Researcher: The target is archease from the Terrabacteria group: MRTNPGGYRTFDHTADIGLEAWGPTLAEALRAAADGLQALLVRAGPVRERVRRKFNVRAPDVAALTVAWLNELIFAFDVDFLVFRRFEVRAAAPTELTALGYGETVDRSRHQVGTAVKAATYHDLVVAVDPATTRIRVVLDV

The starting binder is a nanobody: DVQLQASGGGSVQAGGSLRLSCVASQNVEDFYSLGWYRQVPGSQRERVALIHEGGTDYAGSVEGRFTISRDNAKNSIYLQMNNLKPEDSAVYYCRALGENGYWGQGTQVTVSS

How does it sit?

Modeller: All structures and effects of edits here are computed predictions, not measurements. Numbering is sequential along each chain, not an antibody scheme.

The binder's framework residues Y37, R47 and W103, with R95 and L97 of CDR3, gather around target residues F77 to F81. Y32 of CDR1 and H52 of CDR2 add packing. Binder E53, D57, R95 and E99 form salt bridges with target R50, R108, D80 and R52, respectively.

Researcher: The first step is Y32S+E53L. Binder Y32 rests against target V51 and L82, while E53 pairs with target R50. Would one anticipate weaker binding than at the start?

Modeller: Yes, much weaker binding is anticipated, with no reliable pose. Losing both an aromatic ring and a salt bridge may explain it, but their effects cannot be separated. The start remains the baseline.

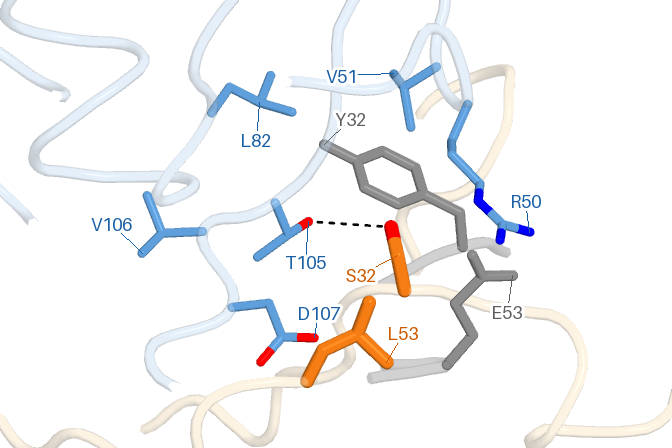
Y32S+E53L near target R50, V51 and L82, with old side chains gray, new ones orange and target residues blue. Dashes in these pictures mark polar contacts in a single prediction; the description keeps to bonds found in a majority of the models.

Researcher: Y32F+D57G changes the same tyrosine and the aspartate that contacts target F81 and R108. Is predicted binding tighter or looser?

Modeller: Far looser, and the binder has no clear placement. Phenylalanine keeps the ring, so the missing hydroxyl, the missing aspartate or both could be responsible.

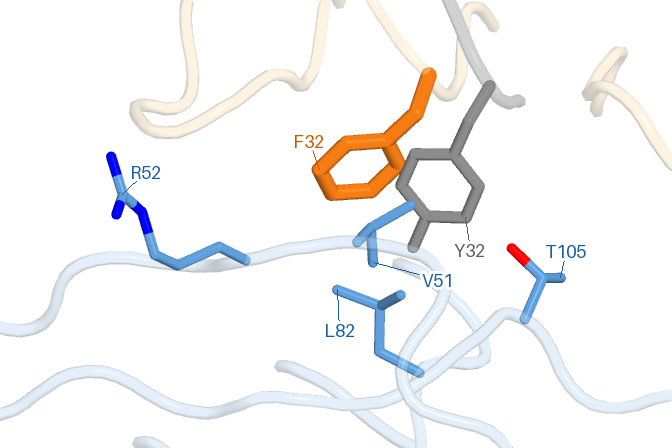
Y32F beside target V51, R52, L82 and T105.

Researcher: D57F+E99W replaces the acids paired with target R108 and R52. Explain what that does to binding.

Modeller: It greatly impairs predicted binding, leaving no trustworthy pose. Aromatic rings can stack against arginine, but here they apparently cannot replace the two charge pairs.

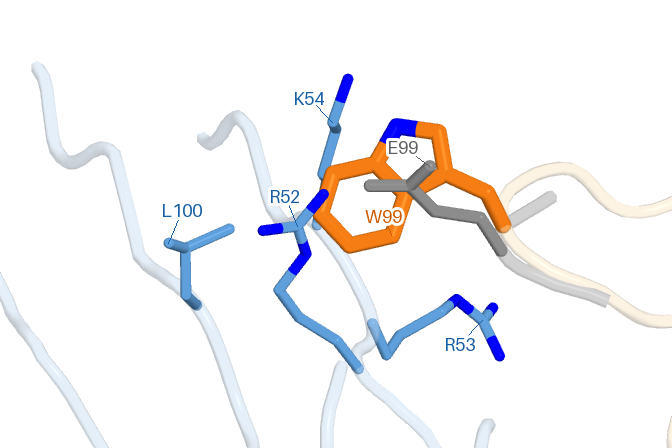
E99W overlaid on the earlier design's pose, near target R52, R53 and K54.

Researcher: Binder H52 lies against target T105. Does H52D strengthen binding?

Modeller: No, modelled binding gets weaker and the pose is uncertain. Aspartate probably covers the threonine less well than a ring, and its charge is costly to bury.

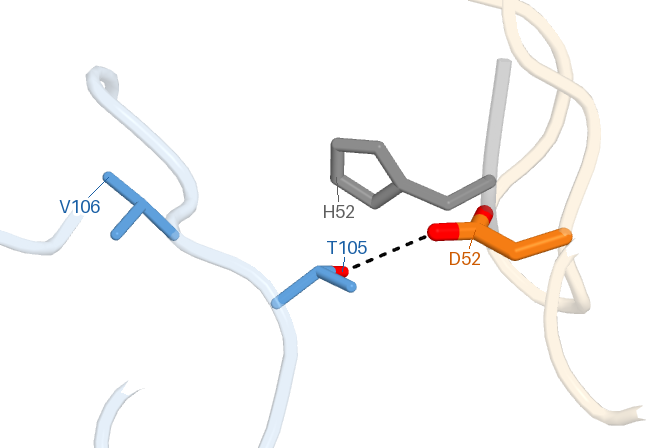
H52D beside target T105 and V106.

Researcher: Binder L50 only grazes target D80, F81 and T105. What is the impact of L50K?

Modeller: Predicted binding strength decreases, with no dependable pose. Although target D80 offers an opposite charge, lysine may lose more by shedding water than it could gain by pairing.

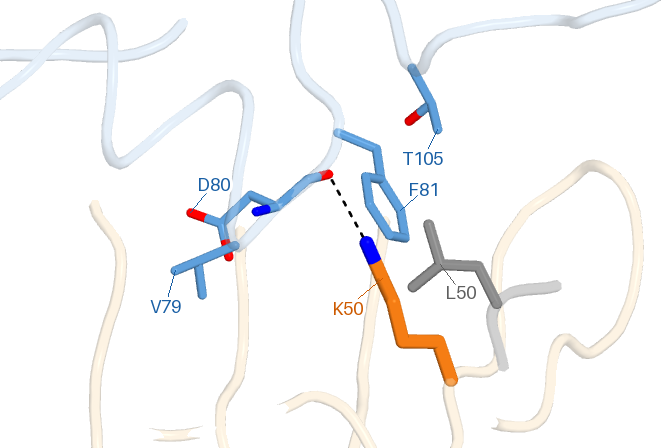
L50K near target V79, D80, F81 and T105.

Researcher: Y32D puts an acid where the binder's ring meets target V51 and L82. Should we expect it to bind less well?

Modeller: Yes, weaker binding is expected, and no convincing pose emerges. Those nonpolar neighbours likely suit tyrosine better than a short, charged side chain.

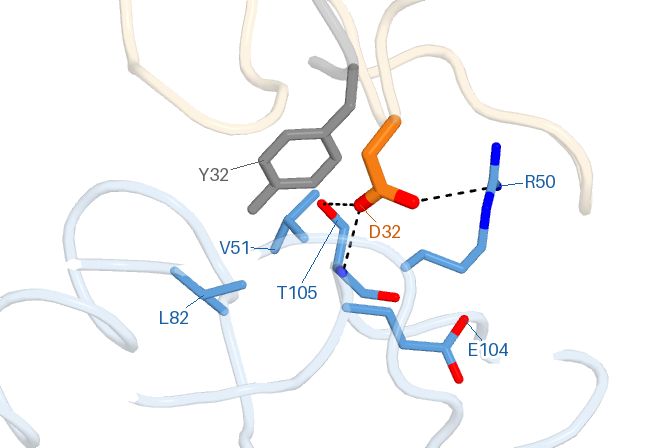
Y32D near target V51, L82 and E104.

Researcher: Binder G54 just brushes target D107. Does G54N bind more tightly or more loosely than the baseline?

Modeller: Much more tightly, by prediction, so it becomes the baseline. N54 hydrogen-bonds to target R50, E104 and the T105 backbone, and rests against D107. An amide both donates and accepts hydrogen bonds, which plausibly suits this patch of mixed charge.

Binder E53 trades its salt bridge for packing against target R50 and V51 and a bond to the T105 backbone. Binder R47 loses its bond to the target's F77 backbone.

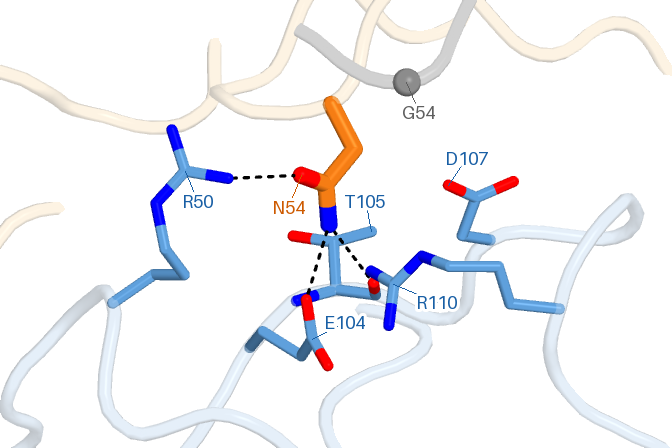
G54N among target R50, E104, T105 and D107.

Researcher: Binder G98 lightly contacts target R52 and R53. What does G98E do to binding?

Modeller: It sharply impairs predicted binding. E98 makes a backbone-to-backbone hydrogen bond with target K54, and binder L97 and N100 gain bonds to target R53. But the pose shifts, and binder Y37 and R47 lose their bonds to the target backbone at V79 and D78. Those framework anchors seem worth more than the new contacts.

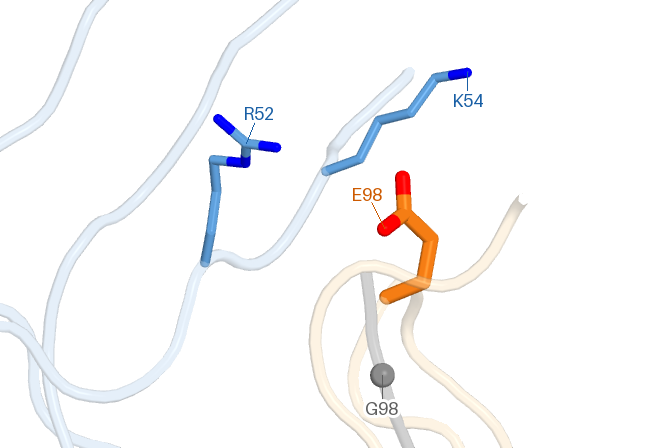
G98E beside target R52 and K54.

Researcher: Binder G101 skims target R53. Does G101R strengthen binding?

Modeller: No, computed binding gets far weaker, without a credible pose. A bulky positive side chain beside the target's arginine could cause both crowding and repulsion.

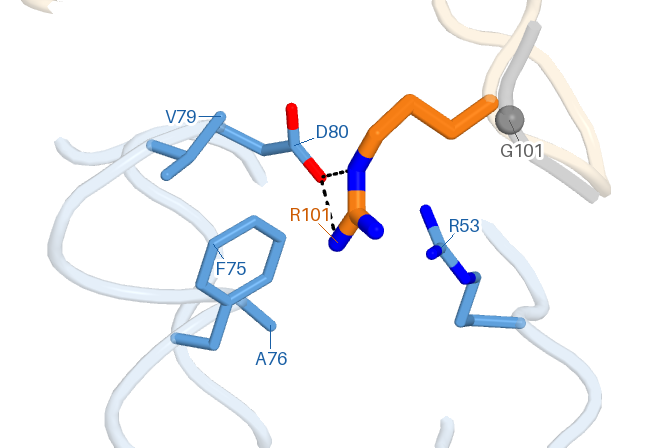
G101R near target R53, F75, V79 and D80.

Researcher: H52Y+N54R changes the histidine against target T105 and the asparagine bonded to target R50, E104 and T105. What is the impact?

Modeller: Predicted binding strength drops steeply, and the placement is unresolved. Arginine cannot accept hydrogen bonds as the amide does and may repel target R50, though the larger tyrosine could also be at fault.

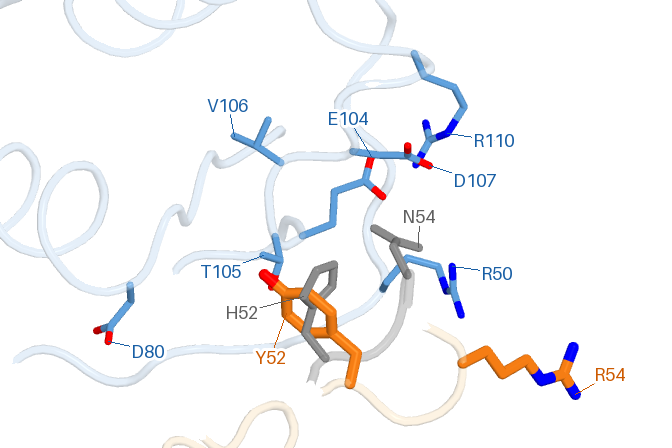
H52Y+N54R overlaid on the earlier design's pose, near target R50, E104, T105 and D107.

Researcher: D57G alone removes the side chain that lies against target F81 and pairs with R108. Would one anticipate weaker binding?

Modeller: Yes, far weaker binding is anticipated, with no reliable pose. This step isolates the aspartate. Its salt bridge and packing probably matter, although glycine may also loosen the backbone.

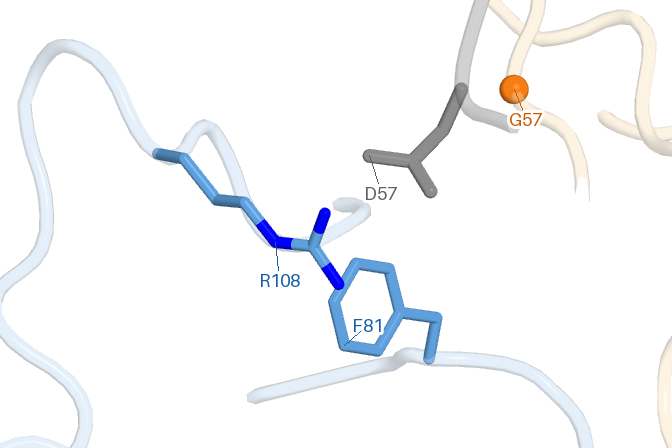
D57G beside target F81 and R108.

Researcher: In S33G+G101P, binder S33 has no lasting target contact and G101 only just reaches target R53. Tighter or looser?

Modeller: Tighter in the prediction, and both edits join G54N in the baseline. P101 packs against target R53. Binder Y32 gains packing with target L82 and T105, and H52 bonds to T105, while binder E53 loses its V51 packing and T105 hydrogen bonds. Proline may stiffen CDR3 and supply a compact, uncharged surface, but neither edit can be credited alone.

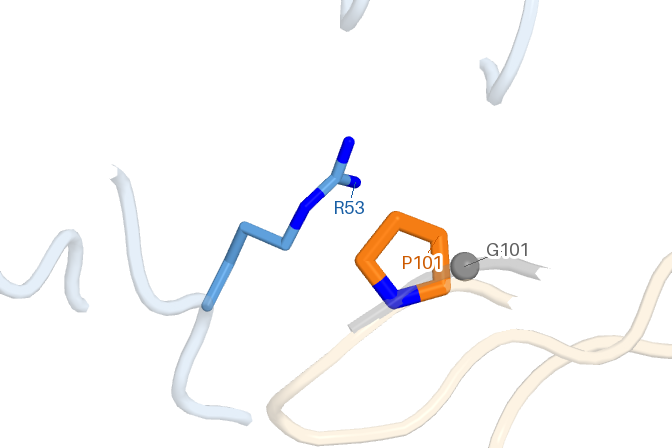
G101P beside target R53.

Researcher: Binder L97 rests on target D80. Explain what L97A does.

Modeller: It enhances predicted binding and enters the baseline. A97 still touches target D80, and binder L50 now packs there too. Binder Y32 leaves target T105 and hydrogen-bonds to R53 and the R52 backbone. The smaller side chain may let its neighbours settle closer.

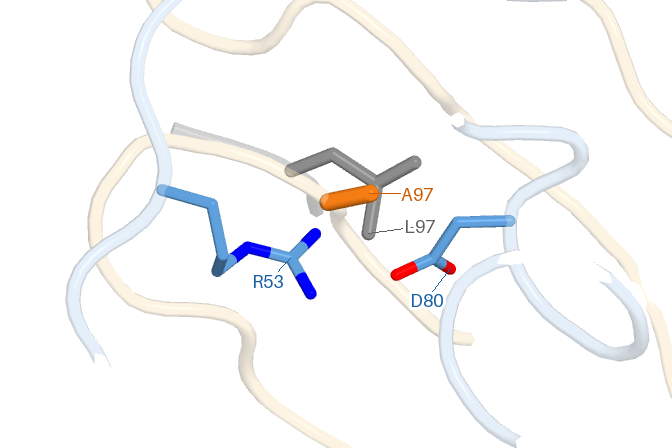
L97A near target R53 and D80.

Researcher: Binder E53 now lies against target T105, near the like charge of E104, while A97 contacts target D80. Does E53D+A97G strengthen binding?

Modeller: No, modelled binding gets much weaker, with no clear pose. Aspartate keeps the charge but shortens the reach, while glycine removes the remaining methyl and adds flexibility. Either could cost packing.

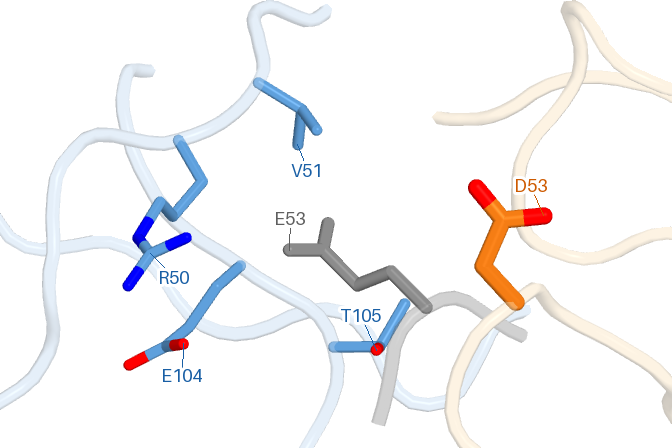
E53D overlaid on the earlier design's pose, near target R50, V51, E104 and T105.

Researcher: Binder L50 packs against target D80, and N54 bonds to target E104 and the T105 backbone while touching D107. Identify the impact of L50K+N54Y.

Modeller: Predicted binding strength decreases greatly, and the pose is uncertain. L50K is already unfavorable alone in the starting design, and tyrosine probably cannot reproduce the amide's bonds, but its share is unknown.

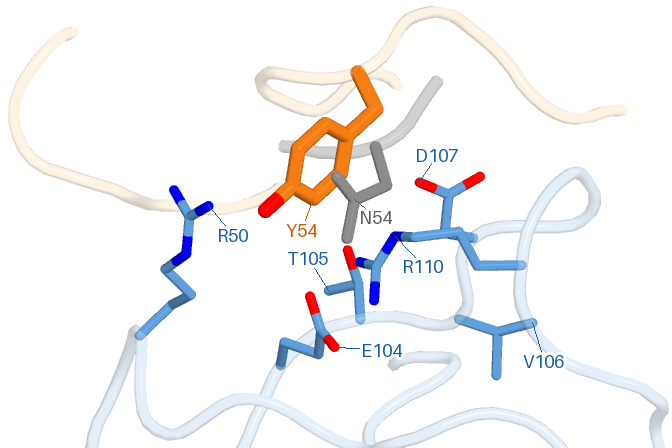
N54Y overlaid on the earlier design's pose, near target R50, E104, T105 and D107.

Researcher: Binder E99 lies against target R52 and K54, with a salt bridge to the former and a backbone-to-backbone bond to the latter. Should we expect E99L to bind less well?

Modeller: Yes, much weaker binding is expected. L99 keeps no stable target contact, even though binder E53 is relieved of its closeness to target E104. The negative charge likely holds this part of CDR3 against the basic strand.

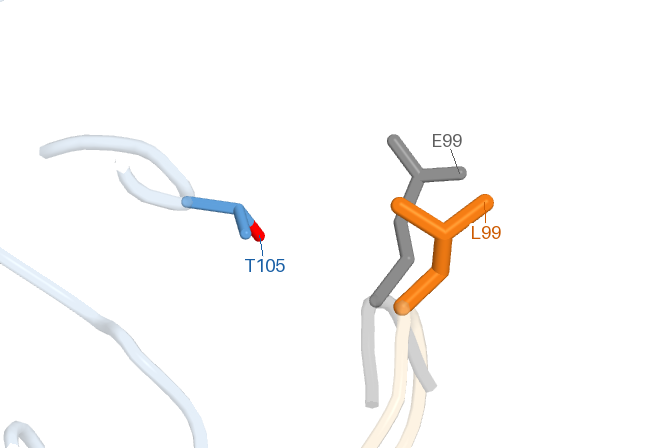
E99L, with the old binder overlaid on the new pose and target T105 drawn.

Researcher: Which design comes out best overall?

Modeller: S33G+G54N+L97A+G101P, which has a confidently modelled interface and is predicted to bind far better than the start: DVQLQASGGGSVQAGGSLRLSCVASQNVEDFYGLGWYRQVPGSQRERVALIHENGTDYAGSVEGRFTISRDNAKNSIYLQMNNLKPEDSAVYYCRAAGENPYWGQGTQVTVSS

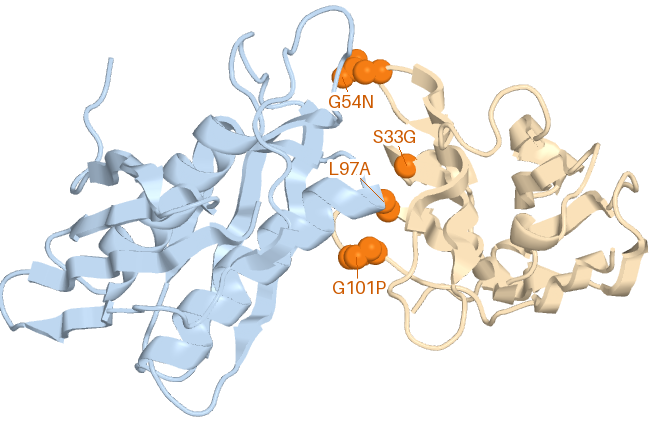
The final complex, with the target pale blue, the binder pale orange and side chains that differ from the start as orange spheres.

Researcher: What does this target want from a binder?

Modeller: The predictions favor acids at binder positions 57 and 99, facing target R108 and R52, and a small amide at 54 for target E104 and the T105 backbone. They favor tyrosine at 32 against target V51 and L82, histidine at 52 against T105, and leucine at 50 beside D80.

In CDR3 they favor compact residues: alanine at 97, glycine at 98 and proline at 101, the last supported only together with glycine at 33. Binder Y37, R47, R95 and W103 hold target D78 to F81, though no step tests replacements for them.

They argue against removing either acid, putting charge at 32, 50, 52, 98 or 101, or gaining loop contacts at the expense of the framework's hydrogen bonds. Large residues at 54 and glycine at 97 also look unfavorable, but only on the evidence of paired edits.